Designing a nanobody against FeoA

The surface in question is a short helix and its neighbouring loops and strands on FeoA, subunit A of the ferrous iron transporter FeoAB from Gammaproteobacteria. The binder is a 119-residue nanobody with three variable loops, CDR1, CDR2 and CDR3.

Target sequence: MTSQPLNSIPVGHKVRLNAIQGGRQLTRRLLALGISLGSEFEVINHRDHGVVVAREQNRVALGSGIASKLSVELLD

Starting binder: EVQLVESGGGLVQPGGSLRLSCAASGRTSSIDFVGWFRQAPGQEREFVALIDWSDGSTDYSDSAKGRFTISRDNAKNTVYLQMNSLKPEDTGVYFCAAVEDDSVQTLYWGQGTQVTVSS

Predicted complex (target, then binder):
């Protein structure tokens, strides 16, 4: 499957995180939000060039600077 | 090439305390940070706490703030999670995780240690 930036994924699609194109501080922030390599989540909204994703009952808002650095693959 | 071994889990009463240990071995000089996660049955692993390997700064989940303290012993390559005021909802398997300072941010997990808080 082709990887693409999270902020390019349409609402309603499920994805898996394949790569983090940032440094250690981005990885640290994502882990604190429950997001790591191999995490699966659904894009539920786009706002202000950022993305809101859902995992189980948790929703996480990611700004455009973060969302563009997350390389994901579509699962559906 | 980082190996993590957790210990210190057990059965405690509500309000009790436990100290978890995570012993790191292998290429420990390449660790960026170490964290603790927990998993209740039927749920995904959730973040508890992390410590930055370079400056010792920490982050905590909302549920851990004020009750749990993550710390590190550089001489032993060991990370601790001091858990106070334990509640039944803290029950789960606690996993140590390390992120390696490499181009892909490799994530290593330990096998986990069981913590049970029963009323």
């Amino acid at each position: 499957m082709t990887s693409q930036p999270l902020n390019s994924i349409p609402v309603g699609h499920k994805v898996r995180l394949n790569a983090i194109q940032g440094g250690r501080q981005l990885t640290r922030r994502l882990l604190a939000l429950g997001i790591s390599l191999g995490s699966e989540f659904e894009v539920i909204n786009h706002r202000d060039h950022g993305v809101v994703v859902a995992r189980e009952q948790n929703r996480v808002a990611l700004g455009s600077g973060i969302a563009s650095k997350l390389s994901v693959e579509l699962l559906d | 090439e980082v190996q993590l071994v957790e210990s210190g889990g057990g059965l405690v009463q509500p309000g009790g305390s436990l100290r978890l240990s995570c012993a790191a071995s292998g290429r420990t000089s390449s660790i960026d940070f170490v964290g603790w996660f927990r998993q209740a049955p039927g749920q995904e692993r959730e973040f508890v706490a992390l410590i930055d390997w370079s400056d010792g700064s920490t982050d905590y989940s909302d549920s851990a703030k004020g009750r749990f303290t993550i710390s590190r012993d550089n001489a032993k390559n060991t990370v601790y999670l001091q858990m106070n005021s334990l509640k039944p909802e803290d029950t789960g398997v606690y996993f140590c995780a390390a992120v390696e300072d490499d181009s892909v941010q490799t994530l290593y997990w330990g096998q986990g240690t069981q913590v049970t808080v029963s009323s």

Numbering runs sequentially along each chain and follows no antibody scheme. Every structure and effect described here comes from computational prediction rather than measurement. Each mutant is made from, and compared with, the best design so far, called the incumbent. The first incumbent is the starting binder, which has no reliable predicted position on the target.

1. The mutant carrying D52Q and S54Y shows a loss of predicted affinity. CDR2 gives up a negative charge and exchanges a small hydroxyl side chain for an aromatic one. Neither design is placed reliably, so contacts cannot explain the loss.

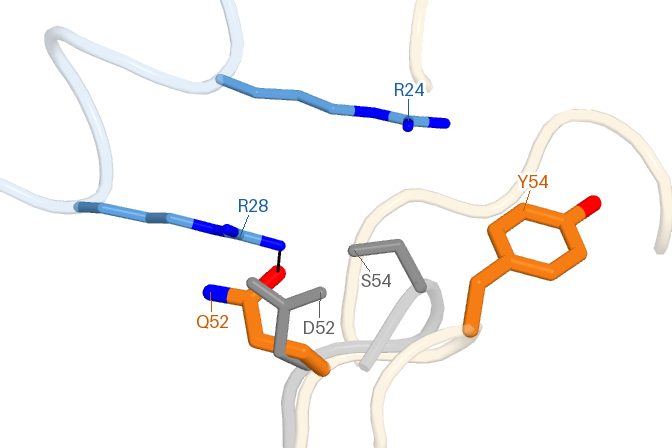
D52Q and S54Y near target R24 and R28, with the old binder laid onto the new pose, old side chains gray, new ones orange and target residues blue. These views use one predicted model apiece and draw its polar contacts as dashes; only those that persist from model to model count as bonds in the text.

2. With V104K, Q105L and L107V, the binder is predicted to hold the target less tightly. These substitutions add a positive charge to CDR3 and redistribute its hydrophobic side chains. The binding geometry stays uncertain, and none can be blamed individually.

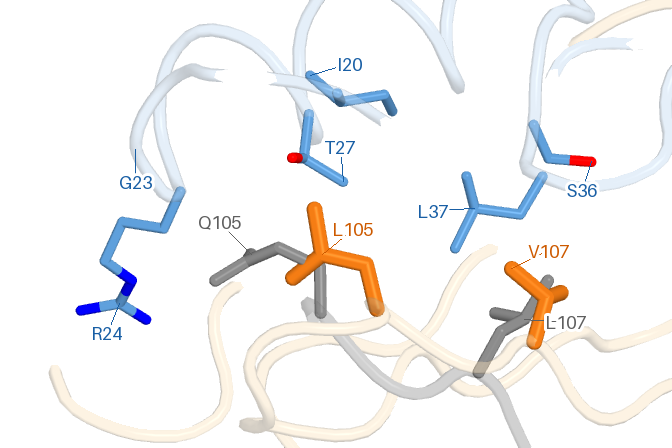
Q105L and L107V with target I20, T27, S36 and L37.

3. For D32P, D52N and L107G, the computed consequence for complex formation is a loss. CDR1 and CDR2 each lose an acid, while proline restricts the backbone and glycine loosens it. No dependable complex shows which change matters.

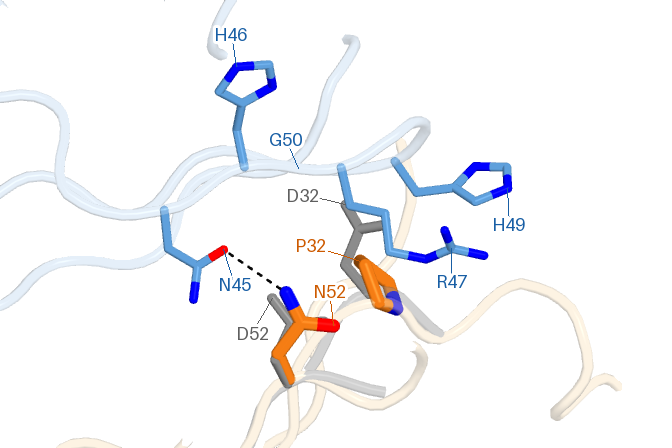
D52N and D32P near target N45, H46 and R47, with the old binder laid onto the new pose.

4. Placing F33L, L50K, S57R and T58S in the nanobody gives what is expected to be a poorer binder than the incumbent. CDR1 loses an aromatic ring and CDR2 gains two positive charges, but there are no trustworthy contacts to interpret.

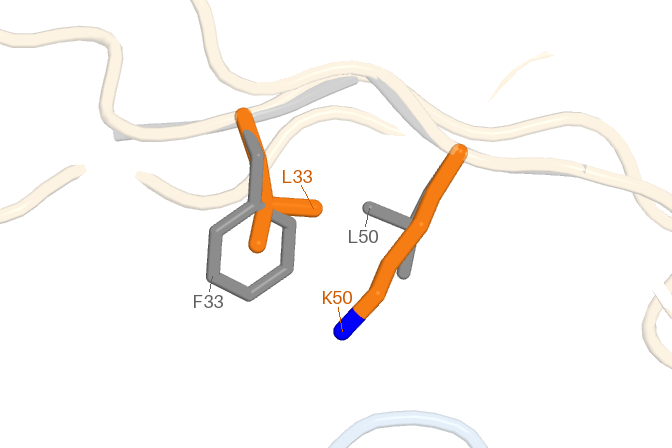
F33L and L50K, with the old binder laid onto the new pose and no target residue close enough to draw.

5. Against the target, the mutant with D32N, S54N, T58K and D59R is predicted to perform worse than the incumbent. Like mutant 4, it makes the loops more positive. That may be unfavorable, although the unresolved placement leaves the cause open.

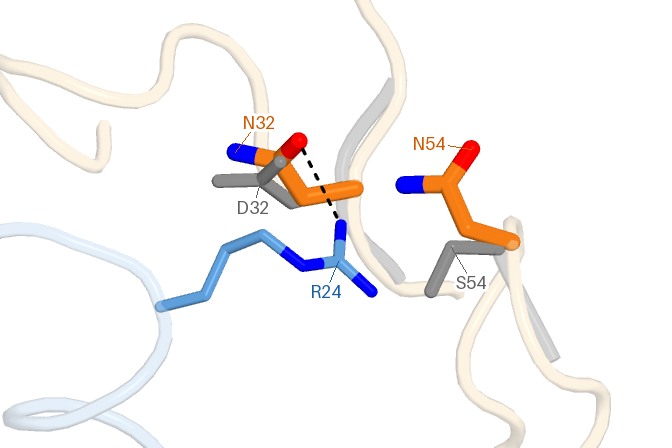
D32N and S54N near target R24, with the old binder laid onto the new pose.

6. If F33Y and L50W are made, predicted binding is compromised. Both enlarge a side chain, one by a hydroxyl and the other to a double ring. Crowding is conceivable, but neither design docks clearly enough to show it.

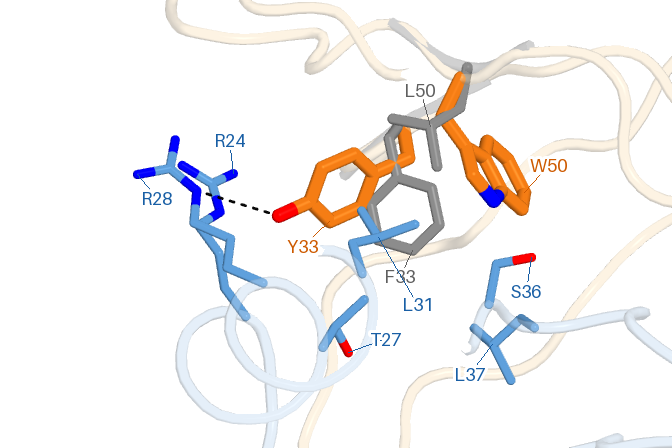
F33Y and L50W near target R24, T27, R28 and L31, with the old binder laid onto the new pose.

7. The pair F33L and V99N leads to lower predicted affinity. The CDR1 ring is removed again, and a hydrophobic CDR3 residue becomes polar. The contacts remain unknown, and the starting binder is still the incumbent.

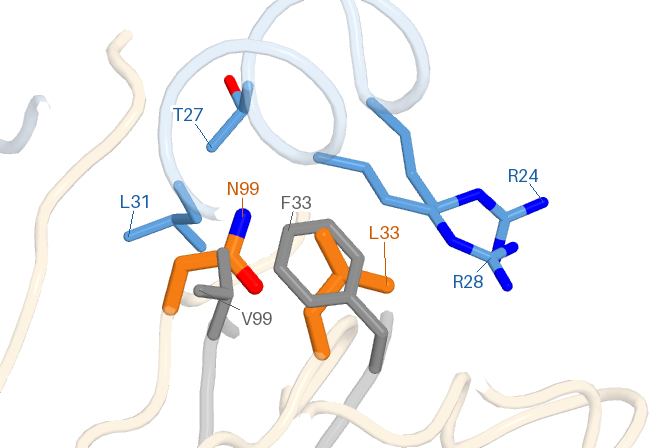
F33L and V99N with target R24, T27, R28 and L31.

8. With W53E, S103P, V104K and T106K, the modelled binder appears to bind more tightly, and all four substitutions are carried forward. The complex now has a defined geometry. Yet binder E53 and P103 make no lasting contact, and K104 and K106 only graze target L37, so direct contacts explain little. Proline may stiffen CDR3, and glutamate may suit the positive charge of the target helix.

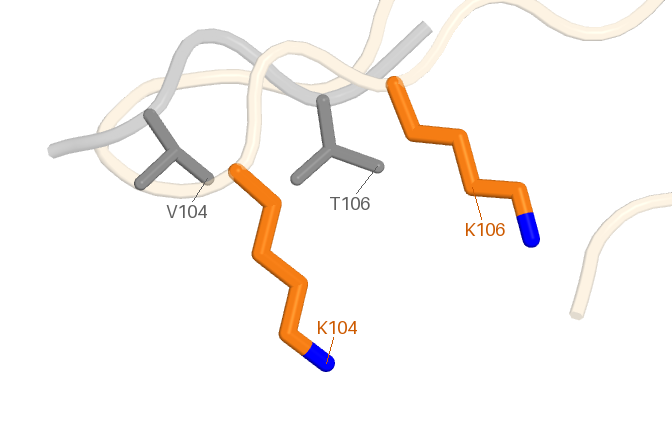
V104K and T106K, with no target residue close enough to draw.

9. For D52K, S54R and K104S, the predicted effect on complex formation is a large loss. In the incumbent, D52 forms salt bridges with R24 and R28 on the target helix, S54 hydrogen-bonds to target R24, and K104 only brushes target L37. The mutant has no settled position, plausibly because its new positive charges repel the arginines.

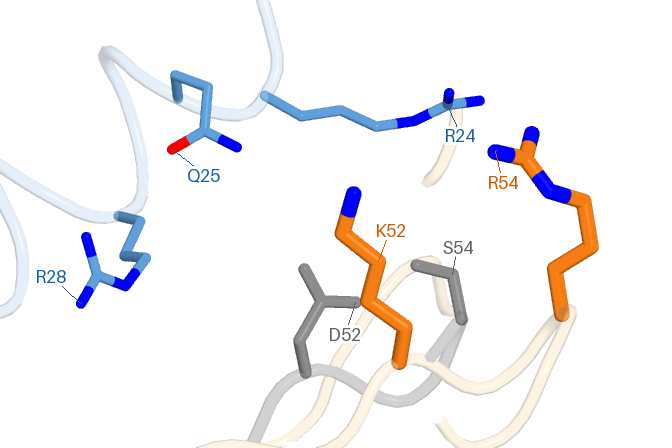
D52K and S54R with target R24, Q25 and R28.

10. Introducing D32E and S57Y gives what is predicted to be a far poorer binder than the incumbent. Beforehand, binder D32 forms a salt bridge with target R24, and S57 hydrogen-bonds to target R28. Afterwards, no reliable interface remains. Glutamate preserves the charge, so the bulky tyrosine is the likelier cause, though the pair does not isolate it.

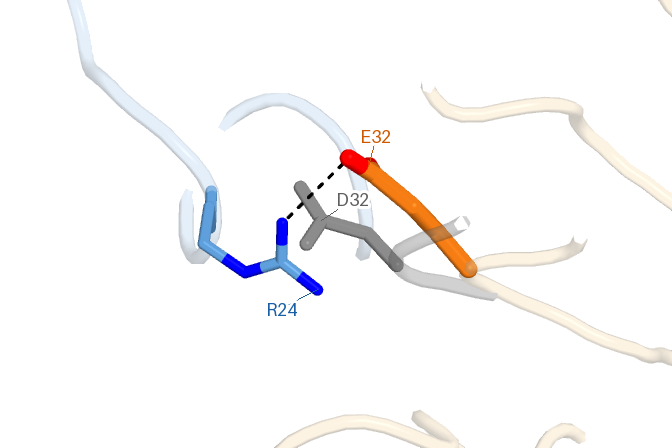
D32E beside target R24.

11. Against the target, the mutant with D32N and S57P performs far worse than the incumbent in the prediction, and its placement becomes uncertain. Asparagine cannot keep the salt bridge to target R24, and proline lacks a hydroxyl to offer target R28. Either change could account for the loss.

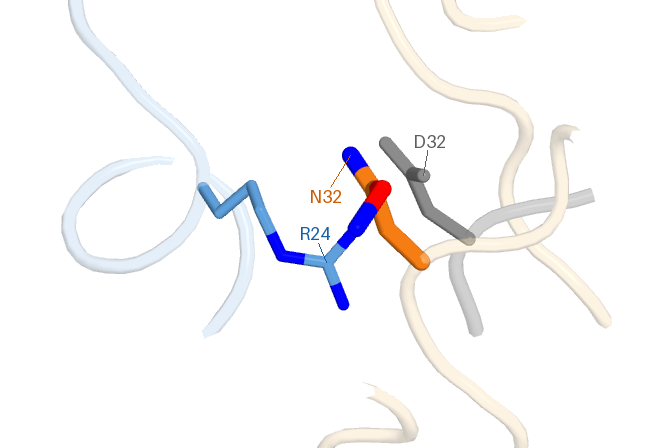
D32N beside target R24.

12. If F33W and S54V are made, binding is expected to be severely compromised. The incumbent's F33 rests against target R24, T27 and R28, while its S54 hydrogen-bonds to R24. The mutant no longer docks convincingly. Tryptophan may be too large for this spot on the helix, and the valine side chain cannot form hydrogen bonds.

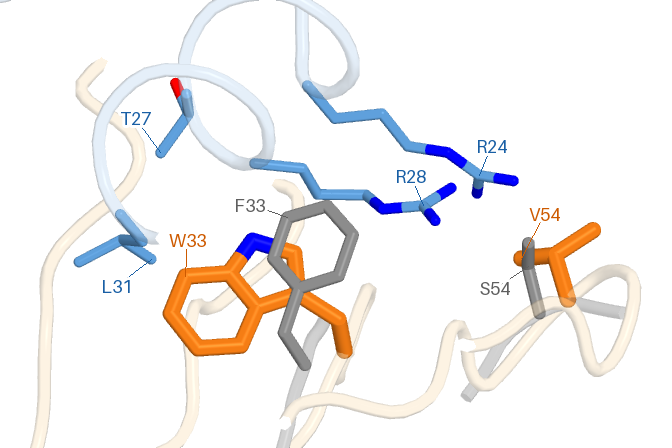
F33W and S54V with target R24, T27, R28 and L31.

13. The combination S54K, S57L and L107V brings a loss of predicted affinity. The incumbent's two serines hydrogen-bond to target R24 and R28, and its L107 lies against target S36, whereas the mutant's contacts are unresolved. Removing both hydroxyls and putting a lysine near an arginine is a reasonable explanation.

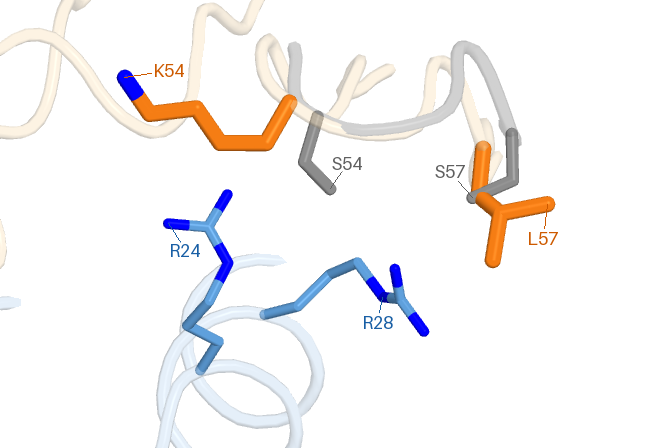
S54K and S57L with target R24 and R28.

14. With L50W, K104V and Q105V, the modelled binder appears to bind far less tightly. In the incumbent, L50 leans on target R28 and L31, K104 grazes target L37, and Q105 hydrogen-bonds to target T27 while touching L37. That defined arrangement disappears. L50W also features in unsuccessful mutant 6, which hints at limited room, but it is never tested alone.

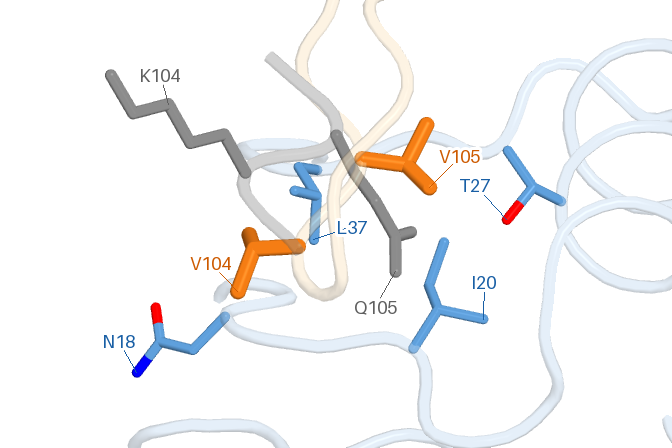
Q105V and K104V near target I20, T27 and L37, with the mutant laid onto the earlier design's pose.

15. For E100L, Q105L and L107V, the computed consequence for complex formation is a large gain, and this mutant becomes the incumbent. Binder position 105 gives up its hydrogen bond to target T27. The leucine instead nestles among target I20, T27, L30, L31, S36 and L37, and its backbone hydrogen-bonds to that of L37. Binder V107 keeps the contact with target S36, and position 100 has no steady partner before or after. Elsewhere, binder P103 now meets target L37, and binder D32 adds packing and a backbone hydrogen bond with target R24. Burying leucine in this largely hydrophobic patch is an attractive explanation, but Q105L and L107V also occur in mutant 2, so E100L or the changes inherited from mutant 8 probably matter too.

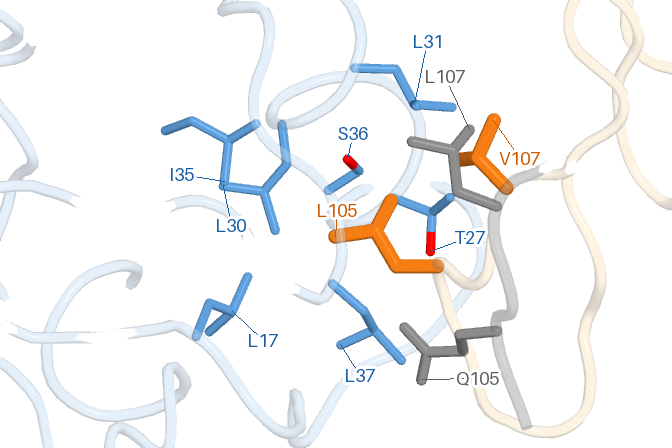
Q105L and L107V with target T27, L30, L31, S36 and L37.

16. Placing D32E and V99A in the nanobody gives what is expected to be a better binder than the incumbent, and both are kept. Binder E32 retains the salt bridge and packing with target R24 but loses the backbone hydrogen bond, while A99 only skims target L31, where valine had packed. Binder F33 now reaches L31, as binder L50 and L105 leave it. Binder T58 gains a backbone hydrogen bond to target R28, and K104 trades packing on target I20 for a hydrogen bond to the backbone of target G22. The smaller alanine may let the interface resettle, though the credit cannot be divided. Glutamate's acceptance here strengthens the suspicion against S57Y in mutant 10.

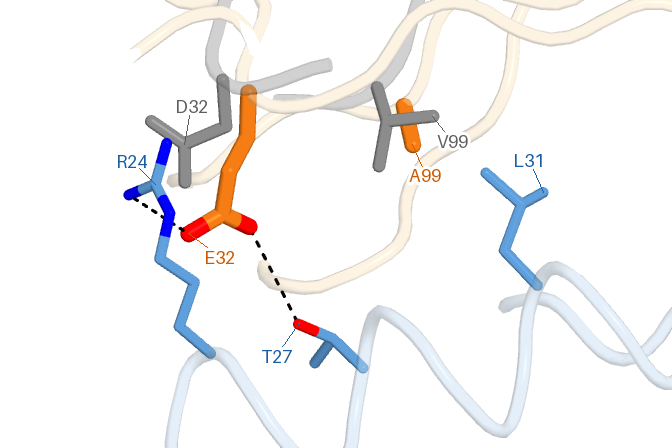
D32E and V99A with target R24, T27 and L31.

17. Against the target, the mutant with D52F and L105E is predicted to perform far worse than the incumbent. Binder D52 pairs with target R24 and R28, and L105 sits against target I20, T27, L30 and S36, but their replacements cannot be placed reliably. Both changes look mismatched: an uncharged ring where an acid meets arginines, and a charge where leucine covers a mostly nonpolar surface.

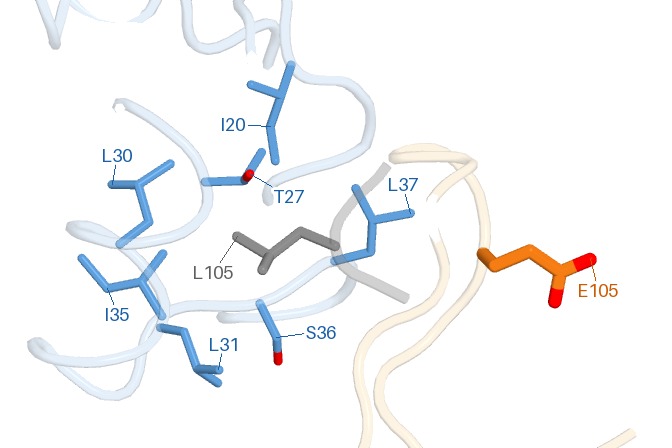
L105E near target I20, T27, L30 and L37, with the mutant laid onto the earlier design's pose.

18. If E32R and A99M are made, predicted binding is badly compromised, and the complex loses its definition. Arginine replaces the acid paired with target R24, probably turning attraction into repulsion. Methionine may also crowd target L31, which alanine touches only lightly.

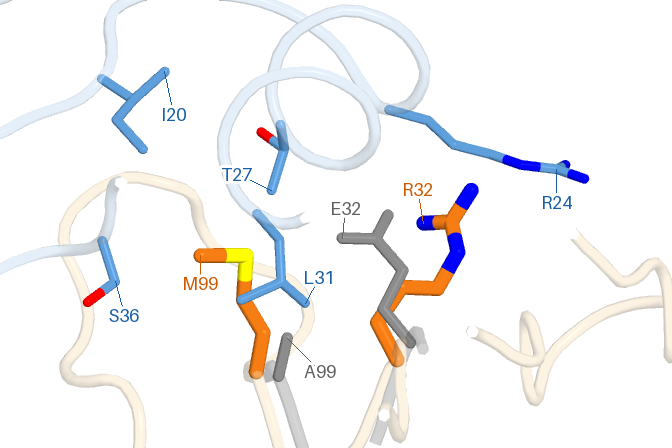
E32R and A99M with target R24, T27 and L31.

19. The set L50F, D52Q, D59T and K104Y produces a large drop in predicted affinity. In the incumbent, L50 rests on target R28, D52 and D59 both form salt bridges to it, D52 also pairs with target R24, and K104 hydrogen-bonds to the backbone of target G22. The mutant has no dependable interface. Losing two acids is a plausible cause, although the new aromatic rings may contribute.

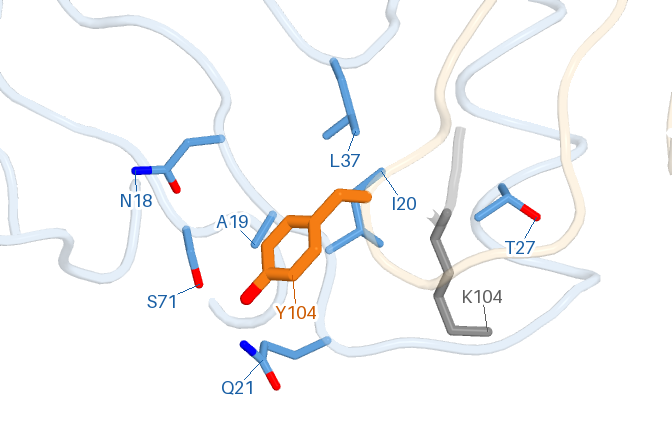
K104Y near target I20, Q21, T27 and L37, with the mutant laid onto the earlier design's pose.

The best design overall is mutant 16, which has a confidently modelled interface and is predicted to bind far better than the start. It carries D32E, W53E, V99A, E100L, S103P, V104K, Q105L, T106K and L107V.

Final binder: EVQLVESGGGLVQPGGSLRLSCAASGRTSSIEFVGWFRQAPGQEREFVALIDESDGSTDYSDSAKGRFTISRDNAKNTVYLQMNSLKPEDTGVYFCAAALDDPKLKVYWGQGTQVTVSS

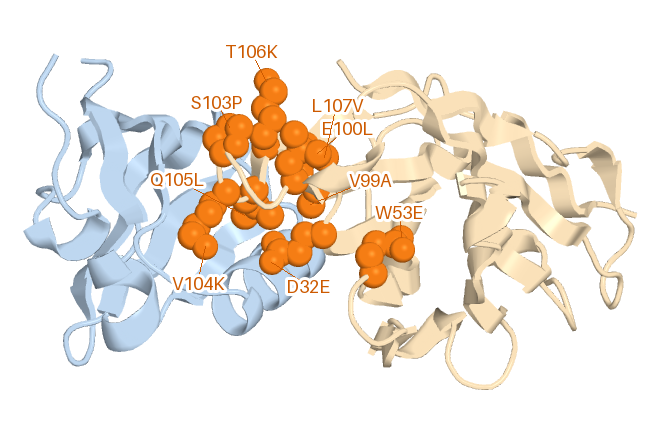
The whole final complex, with the target pale blue, the binder pale orange and side chains that differ from the start as orange spheres.

The predictions favor a binder that surrounds target R24 and R28 with acids and small hydrogen-bonding groups: glutamate or aspartate at binder position 32, aspartate at 52 and 59, and serine at 54 and 57. Binder F33 and L50 supply nonpolar packing along the same helix, with a small residue at 99. In CDR3, the favored combination has leucine at 105 against target I20, T27 and L30, flanked by proline at 103, lysine at 104 and valine at 107. The binder's framework also takes part, though it is never varied: F37 meets target L31, F47 meets target A32, and E44 hydrogen-bonds to target Q57 and N58 despite the like charge of target E56 nearby.

The predictions disfavor combinations that remove the acids facing the arginines, put positive charge beside them, enlarge binder positions 33, 50 or 57, or place a charge at 105. Because every mutant changes several residues, these preferences are inferences. Together they point to acidic and small polar side chains around the target's arginines, and moderately sized hydrophobic ones on the adjoining nonpolar patch.